Swapping residues in a nanobody against a bacterial heavy metal sensor histidine kinase

The surface this nanobody covers is made of several beta strands, a short helical stretch beside them and the adjoining loops, and it mixes polar and charged side chains with a few hydrophobic ones. The target is a bacterial heavy metal sensor signal transduction histidine kinase, possibly just one domain of it. All structures and binding effects here are model predictions, and experiments might show something different.

Target sequence: MQKLTIQWQRLLNDKNQTCPRCSETGETVNTGVLKLKNALAELGIEVELIQKAIDFSVFENNPLQSNSILINGKLLEDWIGGETGKSKCCDVCGDSECRTISFGENTFESIPENLIIKAGLLAAAELIEN

Starting nanobody: QVQLVESGGGLVQAGGSLRLSCAASGLTFSTYTVGWFRQAPGKEREFVAAIEGDVFTYYADSVKGRFTISRDNSKNTQYLQMNSLKPEDTAVYYCAAGRWVNPYRSEYYDYWGQGTQVTVSS

Modelled complex:
């Protein structure tokens, strides 16, 4: 069985809190992954969601690692032909800027469900080709 | 069953280069954090470098600018290019893989190779 591994990671502080954009992405990741699981099951593709909490030591090394989505090791932005950007963030991140995704003429602070599904389908198509 | 097999170690003069390889079976590196640690005699194992996905790389301060970690997913193999080697780099180098890890900390990696000796002579 071929596997599509979706990894979403975000910074959590000592109180298990994350910023609003990460909370919103968490919701769309859960709904989008469920839709991908249902859609791809008949094609023999198992979808696995990995939700990783990173701490400040990892975050300080790469602040834009927070709220990233990797699909089989490749960034969601790279699957869809978008770009990673940054914008001012919340209290949890201190003075750091947080990840955004630009796609087309839009910039997103939280990752919308449709882009997660699109990236997942593009990755699935690559699995079938191979 | 998971196996990680290191190769490419050896004896080299100071200033020289070596390329370490770590080949995996029983897991797919592209969805793991893959790291290198090293241990000199009488010392504790220390972090060297790690790569997560195709995107995030991590280096110990002592090796930044000299070592480059990379991955070839088609071969399920990870590489550590070590340039400008110093006698202080002499150690056994271990490949490790894990998920959910802080890449800097050895106790969070689940799978380990047997190690390959790197010796840098002055």

Residues are numbered sequentially along each chain, without an antibody numbering scheme. Each round makes a swap in the parent, the best design so far, and is judged against it.

1. Is Y104Q, which replaces a CDR3 tyrosine hydrogen-bonded to target Asn61, expected to enhance affinity or reduce it? It is expected to reduce it, and the starting design remains the parent. The variant has no reliably modelled binding position, so its contacts are unknown. Glutamine can also form hydrogen bonds, but it is shorter and more flexible, and may not hold its polar tip where the ring does.

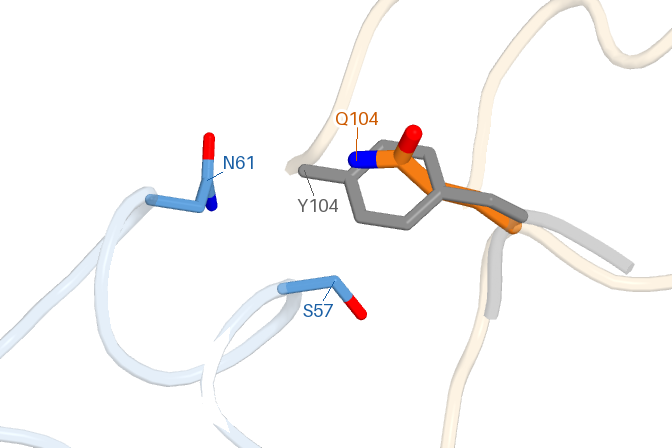
Y104Q, laid onto the parent's pose, is shown near target Ser57 and Asn61, with the old side chain gray, the new one orange and target residues blue. Each close-up shows one of several predicted models, with close polar atoms joined by dashes; the discussion ignores those that don't recur across predictions.

2. Binder Asp54, in CDR2, makes a backbone-to-backbone hydrogen bond with target Gly73. Does D54I give better predicted affinity than the parent has? No, poorer affinity, and the swap is dropped. The model cannot place this variant with confidence. Although the bond uses no side-chain atoms, it depends on the shape of the loop, and aspartate suits tight turns much better than isoleucine does.

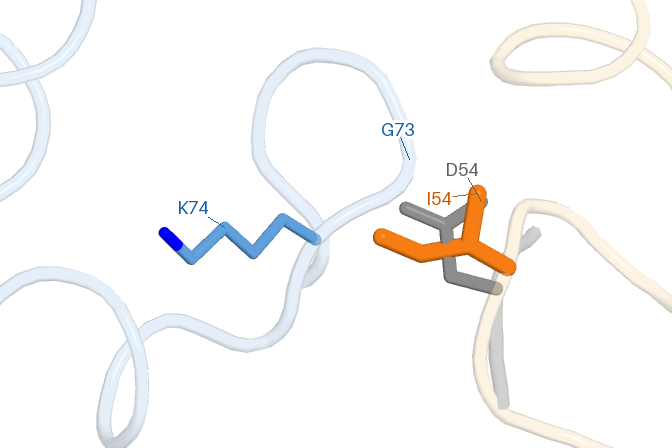
D54I is shown with target Gly73 and Lys74.

3. Does S30V, at a CDR1 serine that only grazes target Asn72 and Gly73, make the nanobody a weaker binder in the prediction? Yes, weaker, so serine stays. No dependable pose emerges to explain why. One possibility is that a hydrophobic side chain sits poorly beside this polar target loop, where it has no hydrogen bond to offer.

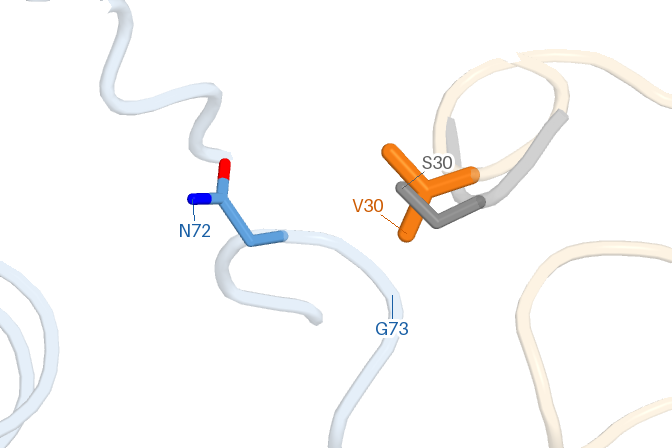
S30V is shown beside target Asn72 and Gly73.

4. Binder Gly53, in CDR2, lies in faint contact with target Leu70 and Gly73. If we make G53L, do we lose predicted affinity? Yes, affinity falls, and the parent is unchanged. Where the variant would sit is uncertain. Leucine might seem a natural partner for target Leu70, but a glycine this close to the surface may leave no room for a side chain, or may allow a bend that other residues resist.

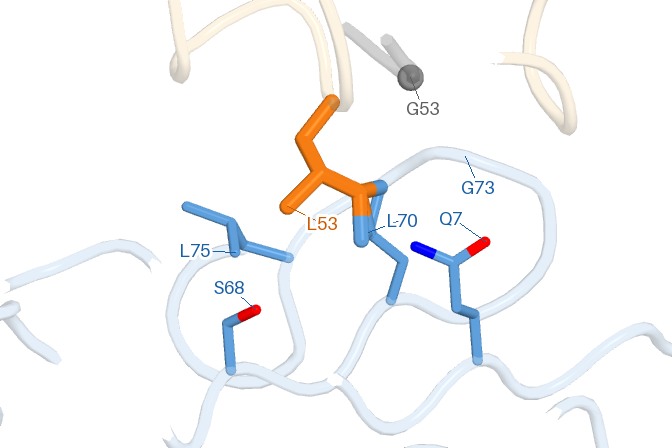
G53L is shown among target Gln7, Ser68, Leu70, Gly73 and Leu75.

5. Is the nanobody a worse binder after D54V, another replacement of the aspartate whose backbone pairs with target Gly73? Yes, it is predicted to bind worse, and aspartate is retained. Again the modelled complex is too uncertain to read. Valine is smaller than isoleucine, but both are hydrophobic and branch right next to the backbone, so both may disturb the same turn.

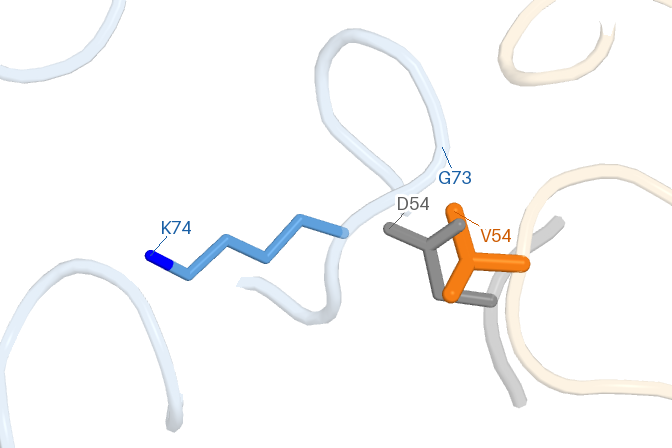
D54V is shown with target Gly73 and Lys74.

6. Binder Glu52, in CDR2, forms a salt bridge with target Lys52 and hydrogen bonds with target Gln7 and Gln65. Is E52W expected to raise affinity or lower it? It is expected to lower it, and is set aside. The model finds no convincing arrangement for the pair. Tryptophan removes the charge that complements the lysine and brings a bulky ring among polar partners, either of which could account for the loss.

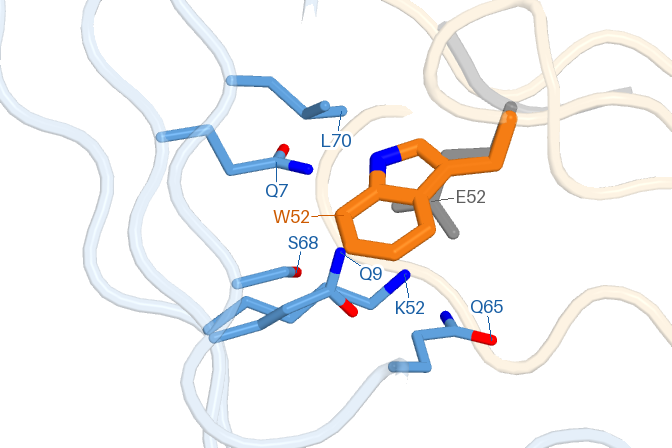
E52W, laid onto the parent's pose, is shown with target Gln7, Gln9, Lys52, Gln65, Ser68 and Leu70.

7. Does T33H, at a CDR1 threonine that just brushes target Lys52, improve on the parent's computed affinity? No, affinity is poorer, and threonine stays. Without a trustworthy pose the reason is a guess, but the larger ring could crowd the spot where that lysine meets binder Glu52.

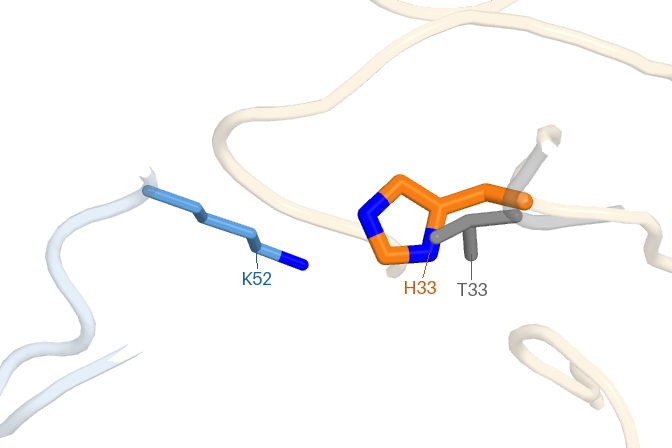
T33H is shown next to target Lys52.

8. Binder Thr31, also in CDR1, rests against target Thr5 and Asn72. Does T31H weaken predicted binding? Yes, it weakens it, and the swap is discarded. The variant's placement is unresolved. Threonine is compact and has both a methyl and a hydroxyl group, which may fit between a strand and a loop of the target better than a rigid ring does.

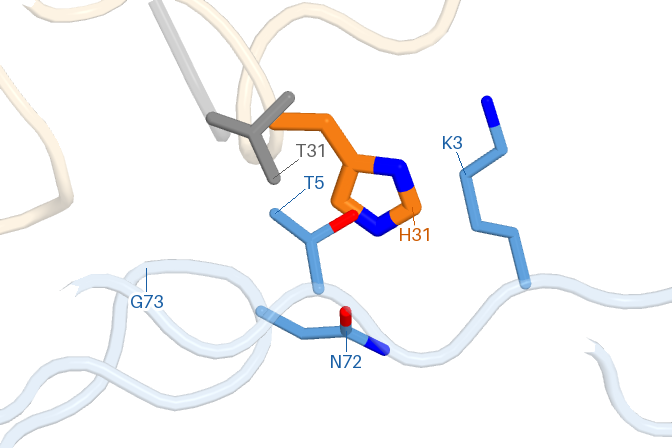
T31H is shown with target Lys3, Thr5, Asn72 and Gly73.

9. If we make N102Q, at a CDR3 asparagine lightly touching target Asp55, Ser57 and Val58, do we lose affinity? Yes, computed affinity falls, so the starting design is still the parent. No clear binding mode is found. Glutamine keeps the amide and moves it one carbon farther out, which suggests that reach or loop shape matters here even though the contact looks slight.

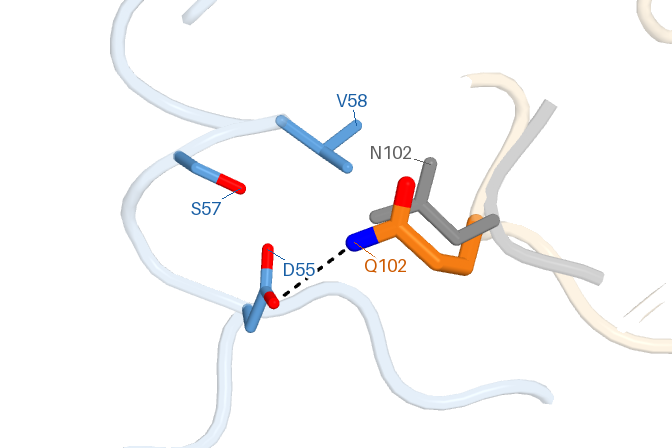
N102Q is shown near target Asp55, Ser57 and Val58.

10. Binder Phe56, in CDR2, lies against target Gln65 and Leu70. Is the nanobody a worse binder after F56W? No, it is predicted to bind better, and this variant becomes the parent. Tryptophan keeps the contact with target Gln65 and trades Leu70 for Asn62. Its broader ring may cover the flat amide groups of these polar residues more fully.

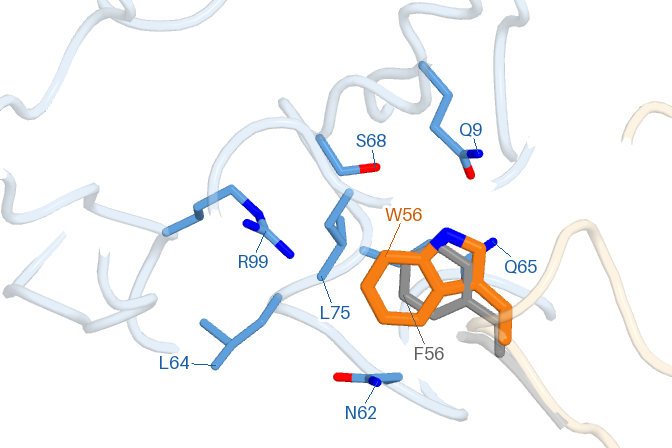
F56W is shown with target Gln9, Asn62, Leu64, Gln65, Ser68, Leu75 and Arg99.

11. Is Y58W, at a CDR2 tyrosine that leans on target Asn61 and hydrogen-bonds to target Gln65, expected to enhance affinity or reduce it? It is expected to reduce it greatly, and the parent keeps its tyrosine. The variant cannot be positioned reliably. Tryptophan is aromatic too, but it is wider and lacks the hydroxyl, so it probably cannot combine packing and hydrogen bonding in the same way.

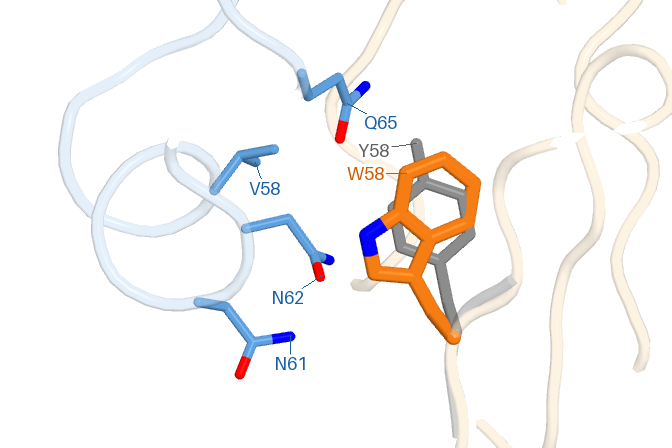
Y58W is shown with target Val58, Asn61, Asn62 and Gln65.

12. Binder Val55, in CDR2, nestles against target Leu70 and Leu75. Does V55K give better predicted affinity than the parent has? No, far poorer affinity, and valine stays. The model offers no firm pose. The two leucines form a hydrophobic patch, and a lysine there would probably have to shed water from its charged tip with little in return.

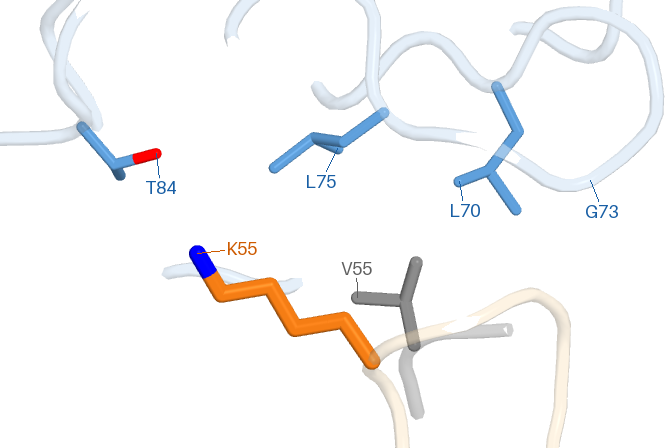
V55K is shown with target Leu70, Gly73, Leu75 and Thr84.

13. Does S30Q, at the serine that skims target Asn72 and Gly73, make the nanobody a weaker binder? No, predicted binding is about unchanged, and the swap is not carried forward. Glutamine lies against target Asn72 and hydrogen-bonds to its backbone. Such a bond may only repay the cost of displacing water and fixing a flexible side chain. Alongside S30V, made in an earlier parent, this suggests a preference for polar residues here.

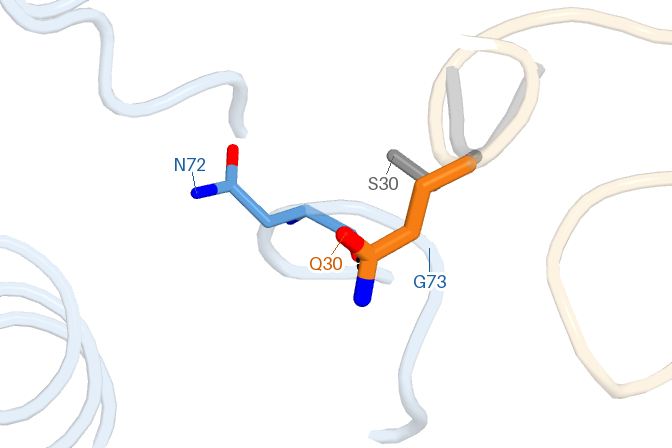
S30Q is shown beside target Asn72 and Gly73.

14. Binder Trp100, in CDR3, sits against target Ile50. If we make W100E, do we lose predicted affinity? No, we gain it, and the design with F56W+W100E becomes the parent. Glutamate still touches target Ile50. Elsewhere, binder Tyr58 gains packing against target Gln65, while binder Asp54 loses packing against target Gly73. These shifts do not clearly explain the gain, though the large ring appears unnecessary and a smaller residue may let the nanobody settle better.

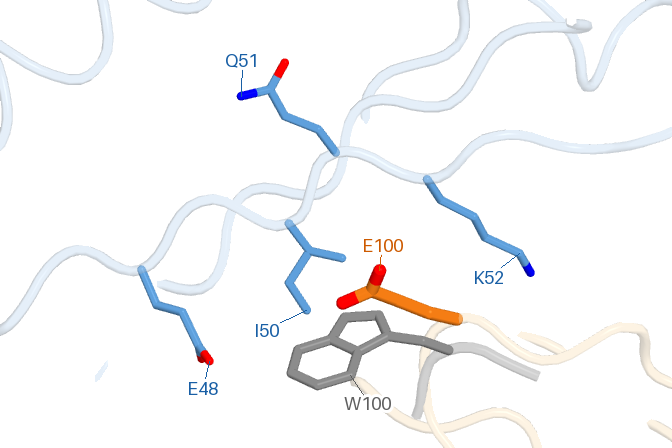
W100E is shown with target Glu48, Ile50, Gln51 and Lys52.

15. Is the nanobody a worse binder after E100N, which replaces the glutamate now resting on target Ile50? No, it is predicted to bind better, and the new parent carries F56W+W100N relative to the start. Asparagine contacts both target Ile50 and Lys52. The order from tryptophan to glutamate to asparagine suggests that a compact side chain suits this strand, and removing a negative charge near target Glu48 may also help.

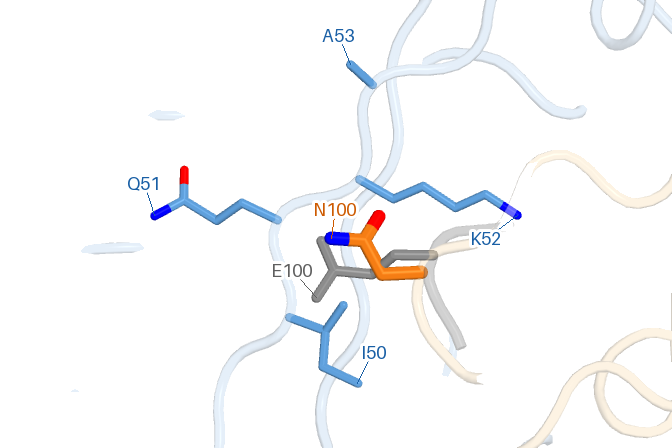
E100N is shown with target Ile50, Gln51, Lys52 and Ala53.

16. In this parent, binder Trp56 lies against target Gln65. Is W56F, which restores the original residue, expected to enhance affinity or reduce it? It is expected to do neither, so tryptophan stays. Phenylalanine contacts target Gln65, Ser68 and Leu70, and binder Glu52 regains its hydrogen bond to target Gln65, which may offset the smaller ring. The advantage of tryptophan in round 10 therefore seems to depend on the rest of the binder, which now has Asn100.

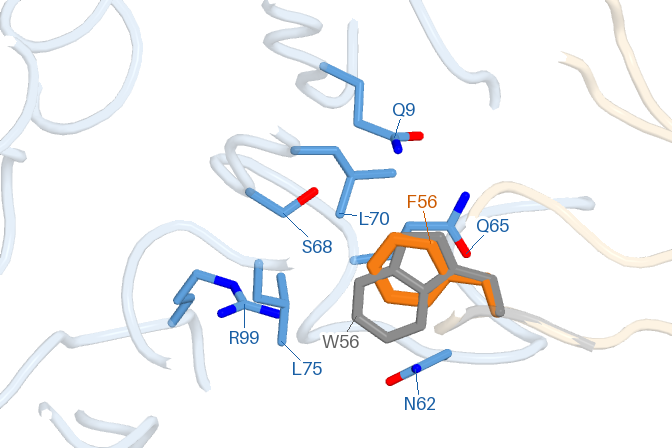
W56F is shown with target Gln9, Asn62, Gln65, Ser68, Leu70, Leu75 and Arg99.

17. Binder Tyr58 now packs against target Val58, Asn61 and Gln65 and still hydrogen-bonds to Gln65. Does Y58W give better predicted affinity than this parent has? No, far poorer affinity, and the parent stands. Tryptophan touches the same residues but lacks the hydrogen bond. Binder Trp56 picks up target Asn62, but binder Thr57 loses its backbone hydrogen bond to target Asn61, binder Asn100 leaves target Ile50, and binder Tyr104 leaves target Ser57. The wider ring seems to unsettle both CDR2 and CDR3, in keeping with round 11.

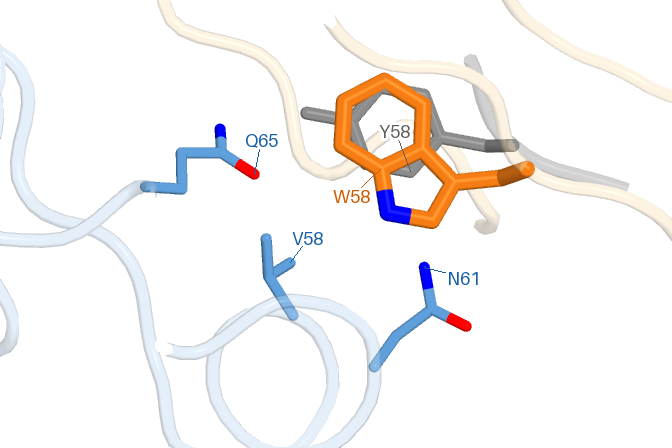
Y58W is shown with target Val58, Asn61 and Gln65.

The best design overall is the one from round 15, carrying F56W+W100N. It is predicted to bind far better than the starting nanobody, and its interface is modelled with confidence.

Final nanobody: QVQLVESGGGLVQAGGSLRLSCAASGLTFSTYTVGWFRQAPGKEREFVAAIEGDVWTYYADSVKGRFTISRDNSKNTQYLQMNSLKPEDTAVYYCAAGRNVNPYRSEYYDYWGQGTQVTVSS

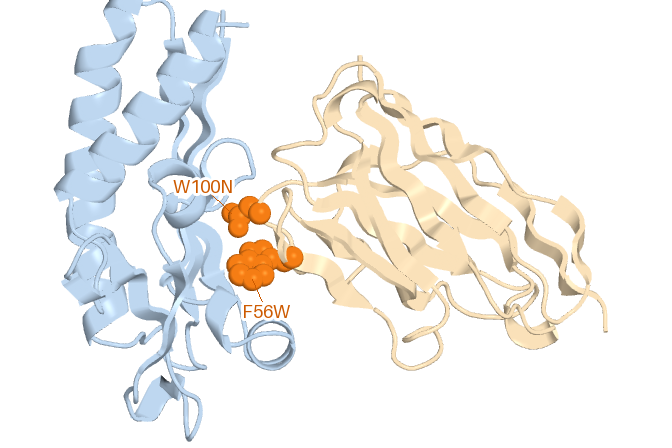
The final complex is shown with the target pale blue, the binder pale orange and the side chains that differ from the start as orange spheres.

What does this target want from a binder? Along its helical stretch, the predictions favor aromatic side chains of the appropriate shape. Binder Tyr58 packs against target Val58, Asn61 and Gln65 and hydrogen-bonds to the last, while binder Tyr104 covers target Ser57 and Val58 and hydrogen-bonds to Asn61. Binder position 56 sets a ring against target Gln65, with tryptophan and phenylalanine about equal in the final design.

On the strands, the predictions favor matched charges and modest size. Binder Glu52 pairs with target Lys52, and binder Arg99, which no round varies, pairs with target Glu48. A small neutral asparagine does best at binder position 100, over target Ile50 and Lys52, and binder Val55 supplies a hydrophobic partner for target Leu70 and Leu75. At the loops, binder Thr31 meets target Asn72, binder Asn102 hydrogen-bonds to target Asp55, and binder Asp54 pairs its backbone with target Gly73. The backbones of binder Thr57 and Val101 also bond to target Asn61 and Lys52, respectively.

Within the binder, the predictions argue most strongly against tryptophan at 58 and lysine at 55. They also disfavor tryptophan at 52 or 100, glutamine at 104, branched hydrophobic residues at 30 or 54, and the larger side chains tried at 31, 33, 53 and 102, where even a light contact may leave little room to grow.